# Antibody variants against a DUF3240 protein

This site on a DUF3240 domain-containing protein from Marinilabiliaceae poses a problem of mixed chemistry. Its helices and loops set many acidic side chains among nonpolar ones, and an antibody has to cover the nonpolar surface without stripping water from charges that it cannot partner.

Target sequence: MKLLIAITVAEYRERLQEFFSEHQVSYYNEIETKGMRKIEKQHRLGNWFGKQTMGVDNITFIAFVGNEQADGLLENLLQCKAEMPQCNINAYVIDVEKGV

Starting antibody Fv: VH: QVQLVQSGAEVKKPGASVKVSCKASGYKFTIFPIHWVRQAPGQGLEWMGYIDPYDGTTNYHQNFKDRVTMTRDTSISTAYMELSRLRSDDTAVYYCARQFPLFSHKSPLAPWGQGTTVTVSS VL: DIVMSQSPSSLSASVGDRVTITCKSSQSLYDSKSKENYLAWYQQKPGKSPKLLIYWASNSYMGVPDRFSGSGSGTDFTLTISSLQPEDFATYYCQQSYSGPTFGQGTKLEIK

Every structure and every effect on binding described here comes from computation, not from measurement. Residues are numbered sequentially along each chain. Each step makes one mutation in the incumbent, the best design so far.

1. Heavy-chain Pro101 to Ser alters a CDR-H3 residue that rests against the target's Cys80 and Met84. The result is a large predicted loss, and the starting design remains the incumbent. The variant has no reliable modelled pose, but serine plausibly gives up both the ring's nonpolar contact and its restraint on the loop.

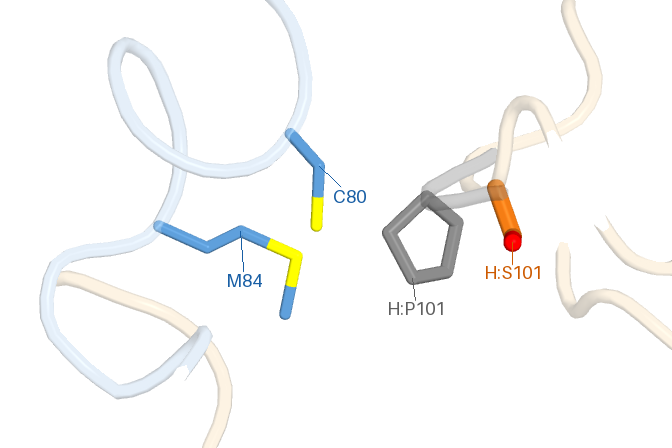
Heavy-chain Pro101 to Ser, laid onto the earlier pose, with the old side chain gray, the new one orange and target Cys80 and Met84 blue. Only one of the repeated predictions is pictured each time, with dashes for its possible hydrogen bonds; only those that persist from model to model count as bonds in the text.

2. Heavy-chain Pro101 to Thr replaces the same ring beside target Cys80 and Met84 with a branched side chain. Predicted affinity is far lower, so proline stays. Again the complex cannot be placed with confidence. Threonine's extra methyl group apparently cannot stand in for proline's shape or rigidity.

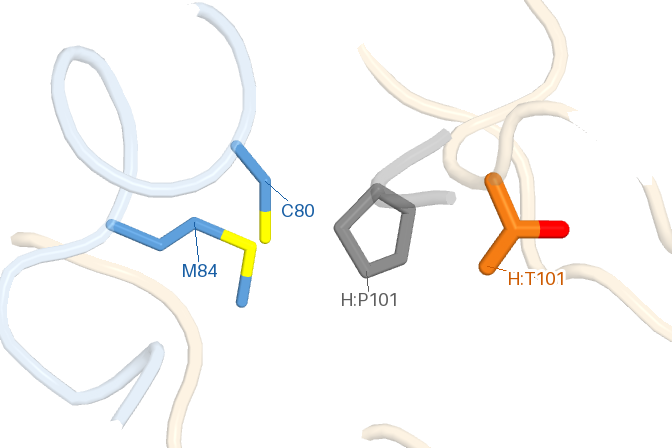
Heavy-chain Pro101 to Thr, laid onto the earlier pose, with target Cys80 and Met84.

3. Heavy-chain Arg98 to Asn changes a CDR-H3 residue that forms a salt bridge with target Glu83. By the model, this variant is much less likely to bind, and it is set aside. No dependable pose emerges, though a short, neutral amide would offer neither arginine's reach nor its charge.

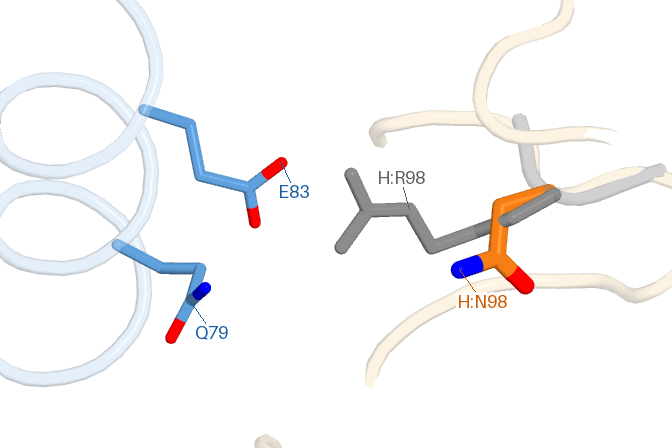
Heavy-chain Arg98 to Asn, laid onto the earlier pose, with target Gln79 and Glu83.

4. Heavy-chain Arg98 to Gly removes the side chain that pairs with target Glu83. This is predicted to be severely damaging, and arginine is retained. The pose is again uncertain. Loss of the salt bridge would explain both results here, and glycine may also loosen the loop.

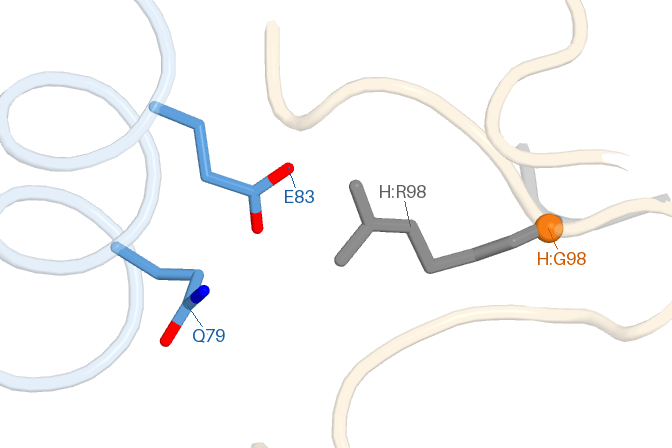
Heavy-chain Arg98 to Gly, laid onto the earlier pose, with target Gln79 and Glu83.

5. Light-chain Met62 to Ser shortens a CDR-L2 residue lying against target Glu83 and Pro85. The mutation is predicted to be tolerated, with no advantage, so the incumbent stands. Serine only grazes Glu83. In the heavy chain, Pro101 and Leu102 gain contacts while Tyr27 and Phe100 lose some, shifts that may cancel out.

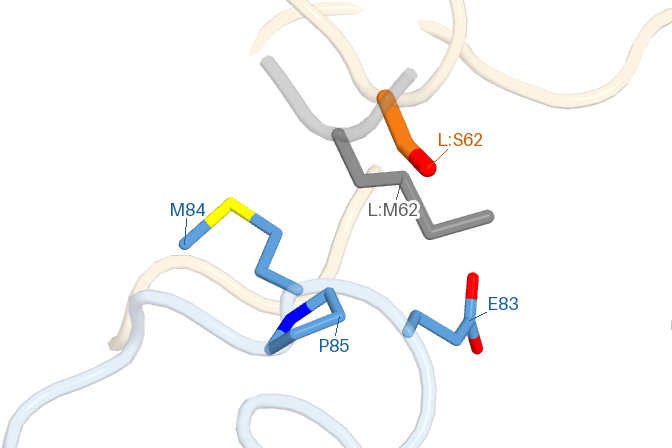
Light-chain Met62 to Ser, with target Glu83, Met84 and Pro85.

6. Light-chain Ser60 to Leu enlarges a CDR-L2 residue whose backbone hydrogen-bonds to target Gln86. Predicted affinity is about the same, and serine stays. Leucine keeps the bond, which probably explains the indifference: a main-chain interaction needs no particular side chain.

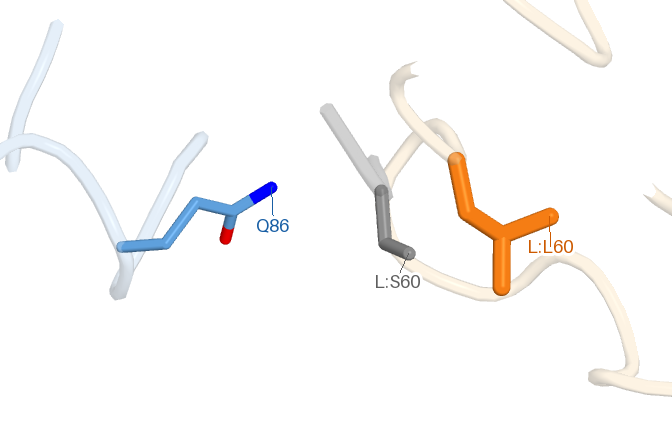
Light-chain Ser60 to Leu, with target Gln86.

7. Light-chain Tyr61 to Trp puts a larger ring where the CDR-L2 tyrosine meets target Met84. A predicted loss follows, and tyrosine is kept. The indole may be too bulky, but without a trustworthy pose the cause remains open.

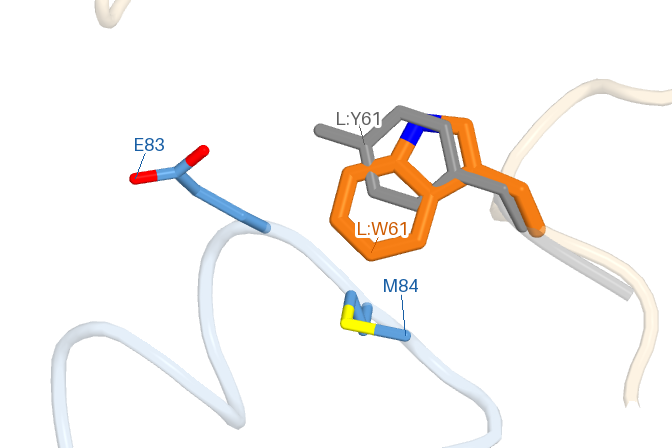
Light-chain Tyr61 to Trp, laid onto the earlier pose, with target Glu83 and Met84.

8. Heavy-chain Lys28 to His changes a CDR-H1 residue that lies along target Glu75 and forms a salt bridge with it. The model rates the variant less likely to bind, so it is dropped. Its contacts are uncertain, but histidine, shorter and mostly neutral, is probably a poorer partner for a carboxylate.

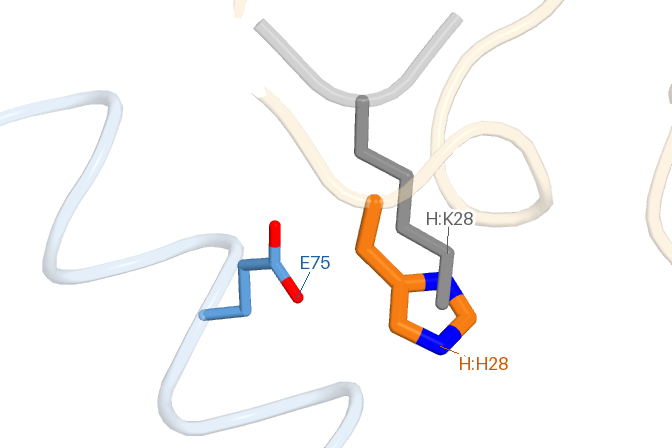
Heavy-chain Lys28 to His, with target Glu75.

9. Heavy-chain Lys28 to Tyr exchanges the same partner of target Glu75 for a phenol. The predicted loss is large, and the starting design is still the incumbent. No convincing pose is found. Both replacements trade a flexible cation for a ring, suggesting that charge, flexibility or both matter here.

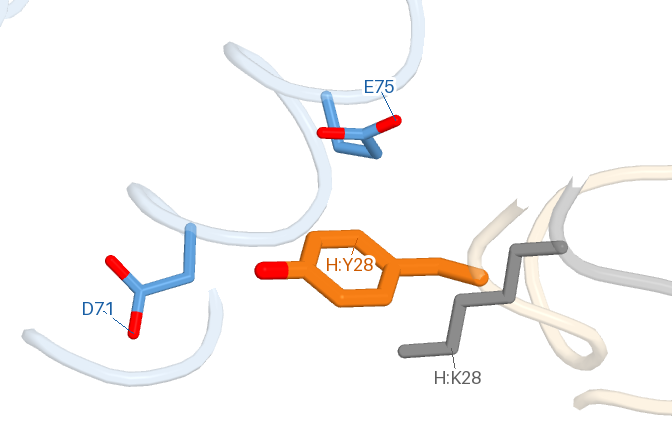
Heavy-chain Lys28 to Tyr, with target Asp71 and Glu75.

10. Heavy-chain Leu102 to Phe alters a CDR-H3 residue that only brushes target Arg15, Phe19, Asn76 and Cys80. Predicted affinity is higher, and the variant becomes the incumbent. The ring nestles among target Arg15, Leu16, Phe19, Leu77, Cys80 and Ile89, while its backbone hydrogen-bonds to Asn76. Elsewhere, light-chain Ser34 meets target Glu18 and light-chain Tyr61 bonds to target Glu83, though heavy-chain Val2 and Phe100 lose contacts. In this background, phenylalanine seems to fill a largely nonpolar pocket that leucine hardly engages.

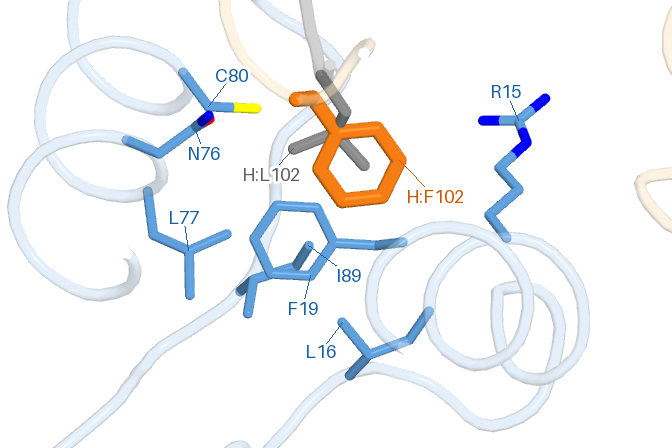
Heavy-chain Leu102 to Phe, with target Arg15, Leu16, Phe19, Asn76, Leu77, Cys80 and Ile89.

11. Heavy-chain Pro33 to Arg changes a CDR-H1 residue with no lasting target contact. It is predicted to be advantageous and is carried forward. Arginine makes no consistent contact either, but heavy-chain Tyr54 now touches target Glu68, and light-chain Met62 forms a backbone-to-backbone hydrogen bond with target Glu83. The benefit is presumably indirect, through loop shape or long-range attraction to the acidic surface.

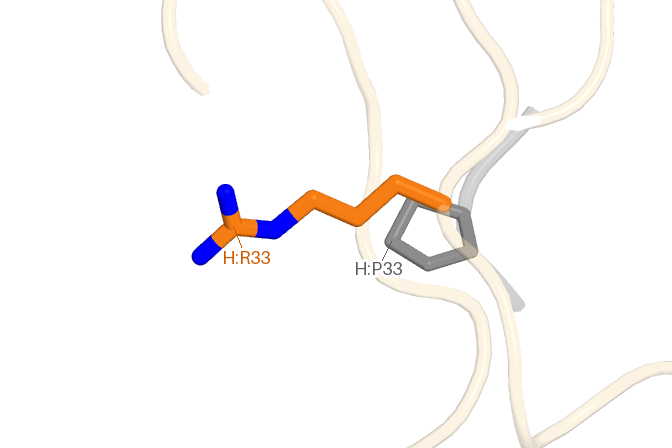
Heavy-chain Pro33 to Arg, with no target residue close enough to draw.

12. Heavy-chain Tyr54 to Trp replaces a CDR-H2 residue that both touches and hydrogen-bonds to target Glu68. This is predicted to be damaging, and the incumbent holds. Tryptophan finds no stable partner, and heavy-chain Phe102 loses its contacts with target Phe19 and Asn76. Tyrosine's hydroxyl probably reaches the carboxylate in a way the indole cannot.

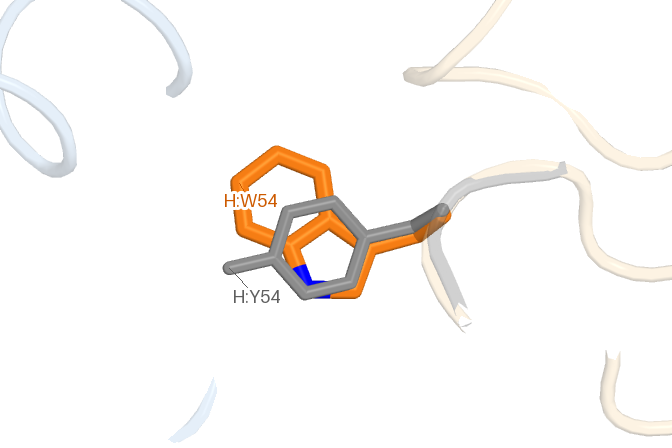
Heavy-chain Tyr54 to Trp, with the old binder laid onto the new pose and no target residue near enough to draw.

13. Light-chain Ser34 to Asn lengthens a CDR-L1 residue that sits against target Glu18. Predicted affinity is lower, so serine remains. Asparagine touches target Glu14 and hydrogen-bonds to Glu18 and the backbone of Arg15. Among other shifts, however, heavy-chain Tyr54 leaves target Glu68 and heavy-chain Phe102 leaves target Phe19. The new local bonds may come at the price of a poorer fit elsewhere.

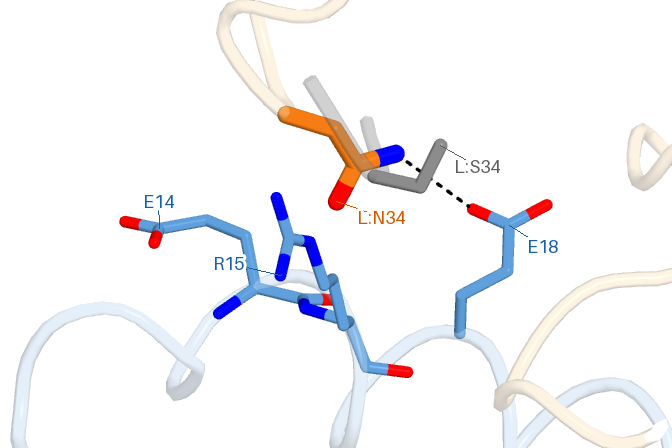
Light-chain Ser34 to Asn, with target Glu14, Arg15 and Glu18.

14. Heavy-chain Ser104 to Lys changes a CDR-H3 residue that hydrogen-bonds to target Glu22 through both backbone and side chain. The outcome is a predicted gain and a new incumbent. Lysine keeps the backbone bond, lies against target His23 and hydrogen-bonds to target Gln24, while heavy-chain His105 gives up its side-chain contacts with Glu22. Longer reach probably outweighs those losses, and positive charge may help, although the lysine forms no salt bridge.

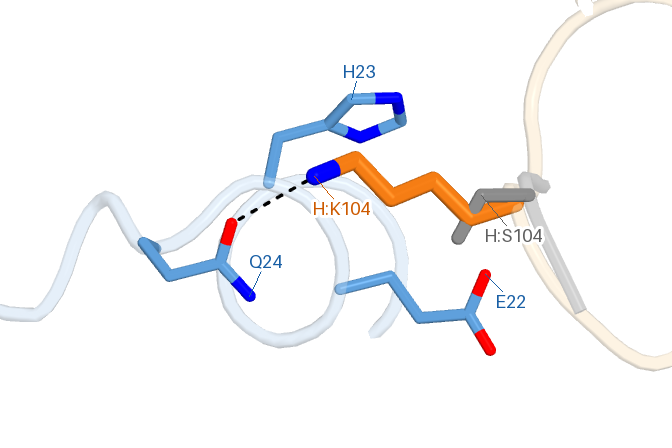
Heavy-chain Ser104 to Lys, with target Glu22, His23 and Gln24.

15. Light-chain Asp31 to Tyr replaces a CDR-L1 carboxylate that sits near the like charge of target Glu18. By the model, binding is about equally likely, and the incumbent is unchanged. Tyrosine leans on Glu18 and removes the charge conflict, so the contacts do not explain the lack of benefit.

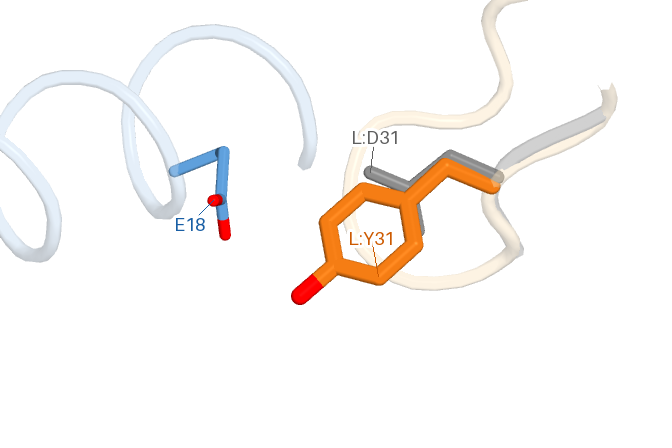
Light-chain Asp31 to Tyr, with target Glu18.

16. Heavy-chain Phe102 to Leu restores the starting residue where the ring contacts target Arg15, Leu16, Phe19, Leu77, Cys80 and Ile89. The mutation is predicted to be tolerated, without a gain, so phenylalanine stays. Leucine now sits against target Arg15, Phe19, Cys80 and Met84, and preserves the backbone hydrogen bonds to target His23 and Asn76. The contrast with step 10 suggests that the mutations adopted since then help seat the loop, making the larger side chain less necessary.

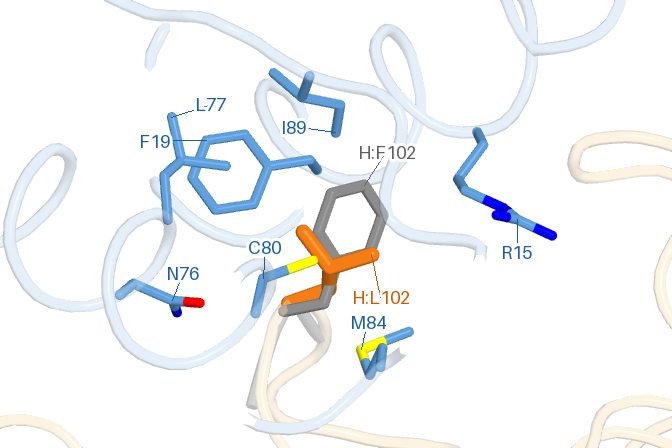
Heavy-chain Phe102 to Leu, with target Arg15, Phe19, Asn76, Leu77, Cys80, Met84 and Ile89.

The best design is the incumbent from step 14, which carries heavy-chain Pro33 to Arg, Leu102 to Phe and Ser104 to Lys. By the model it is far more likely to bind than the start, though its predicted interface is only moderately confident.

Final sequence: VH: QVQLVQSGAEVKKPGASVKVSCKASGYKFTIFRIHWVRQAPGQGLEWMGYIDPYDGTTNYHQNFKDRVTMTRDTSISTAYMELSRLRSDDTAVYYCARQFPFFKHKSPLAPWGQGTTVTVSS VL: DIVMSQSPSSLSASVGDRVTITCKSSQSLYDSKSKENYLAWYQQKPGKSPKLLIYWASNSYMGVPDRFSGSGSGTDFTLTISSLQPEDFATYYCQQSYSGPTFGQGTKLEIK

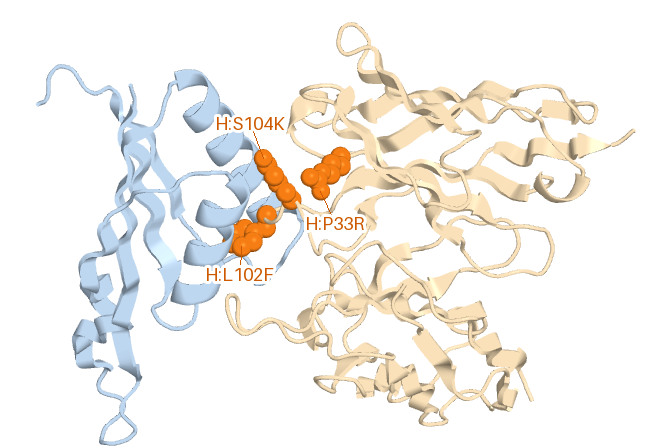
The whole final complex, with the target pale blue, the binder pale orange and the side chains that differ from the start as orange spheres.

Against this target, the predictions favor a nonpolar CDR-H3 center surrounded by positive and hydrogen-bonding groups. At the center, they favor heavy-chain Pro101 beside target Cys80 and a hydrophobic residue at heavy-chain position 102 between target Phe19 and Cys80. Phenylalanine serves there in both backgrounds tested, while leucine matches it only in the later one.

Around that center, the model prefers heavy-chain Arg98 paired with target Glu83, heavy-chain Tyr54 bonded to target Glu68, and heavy-chain Lys104 reaching target His23 and Gln24. It also prefers heavy-chain Lys28 beside target Glu75, although their salt bridge is absent from the final pose, and heavy-chain Arg33, which seems to act indirectly.

The predictions argue against small polar replacements for heavy-chain Pro101, neutral replacements for heavy-chain Arg98 or Lys28, tryptophan in place of heavy-chain Tyr54 or light-chain Tyr61, and asparagine in place of light-chain Ser34. Light-chain positions 31, 60 and 62 look more permissive, each accepting the one substitution tried with little predicted change.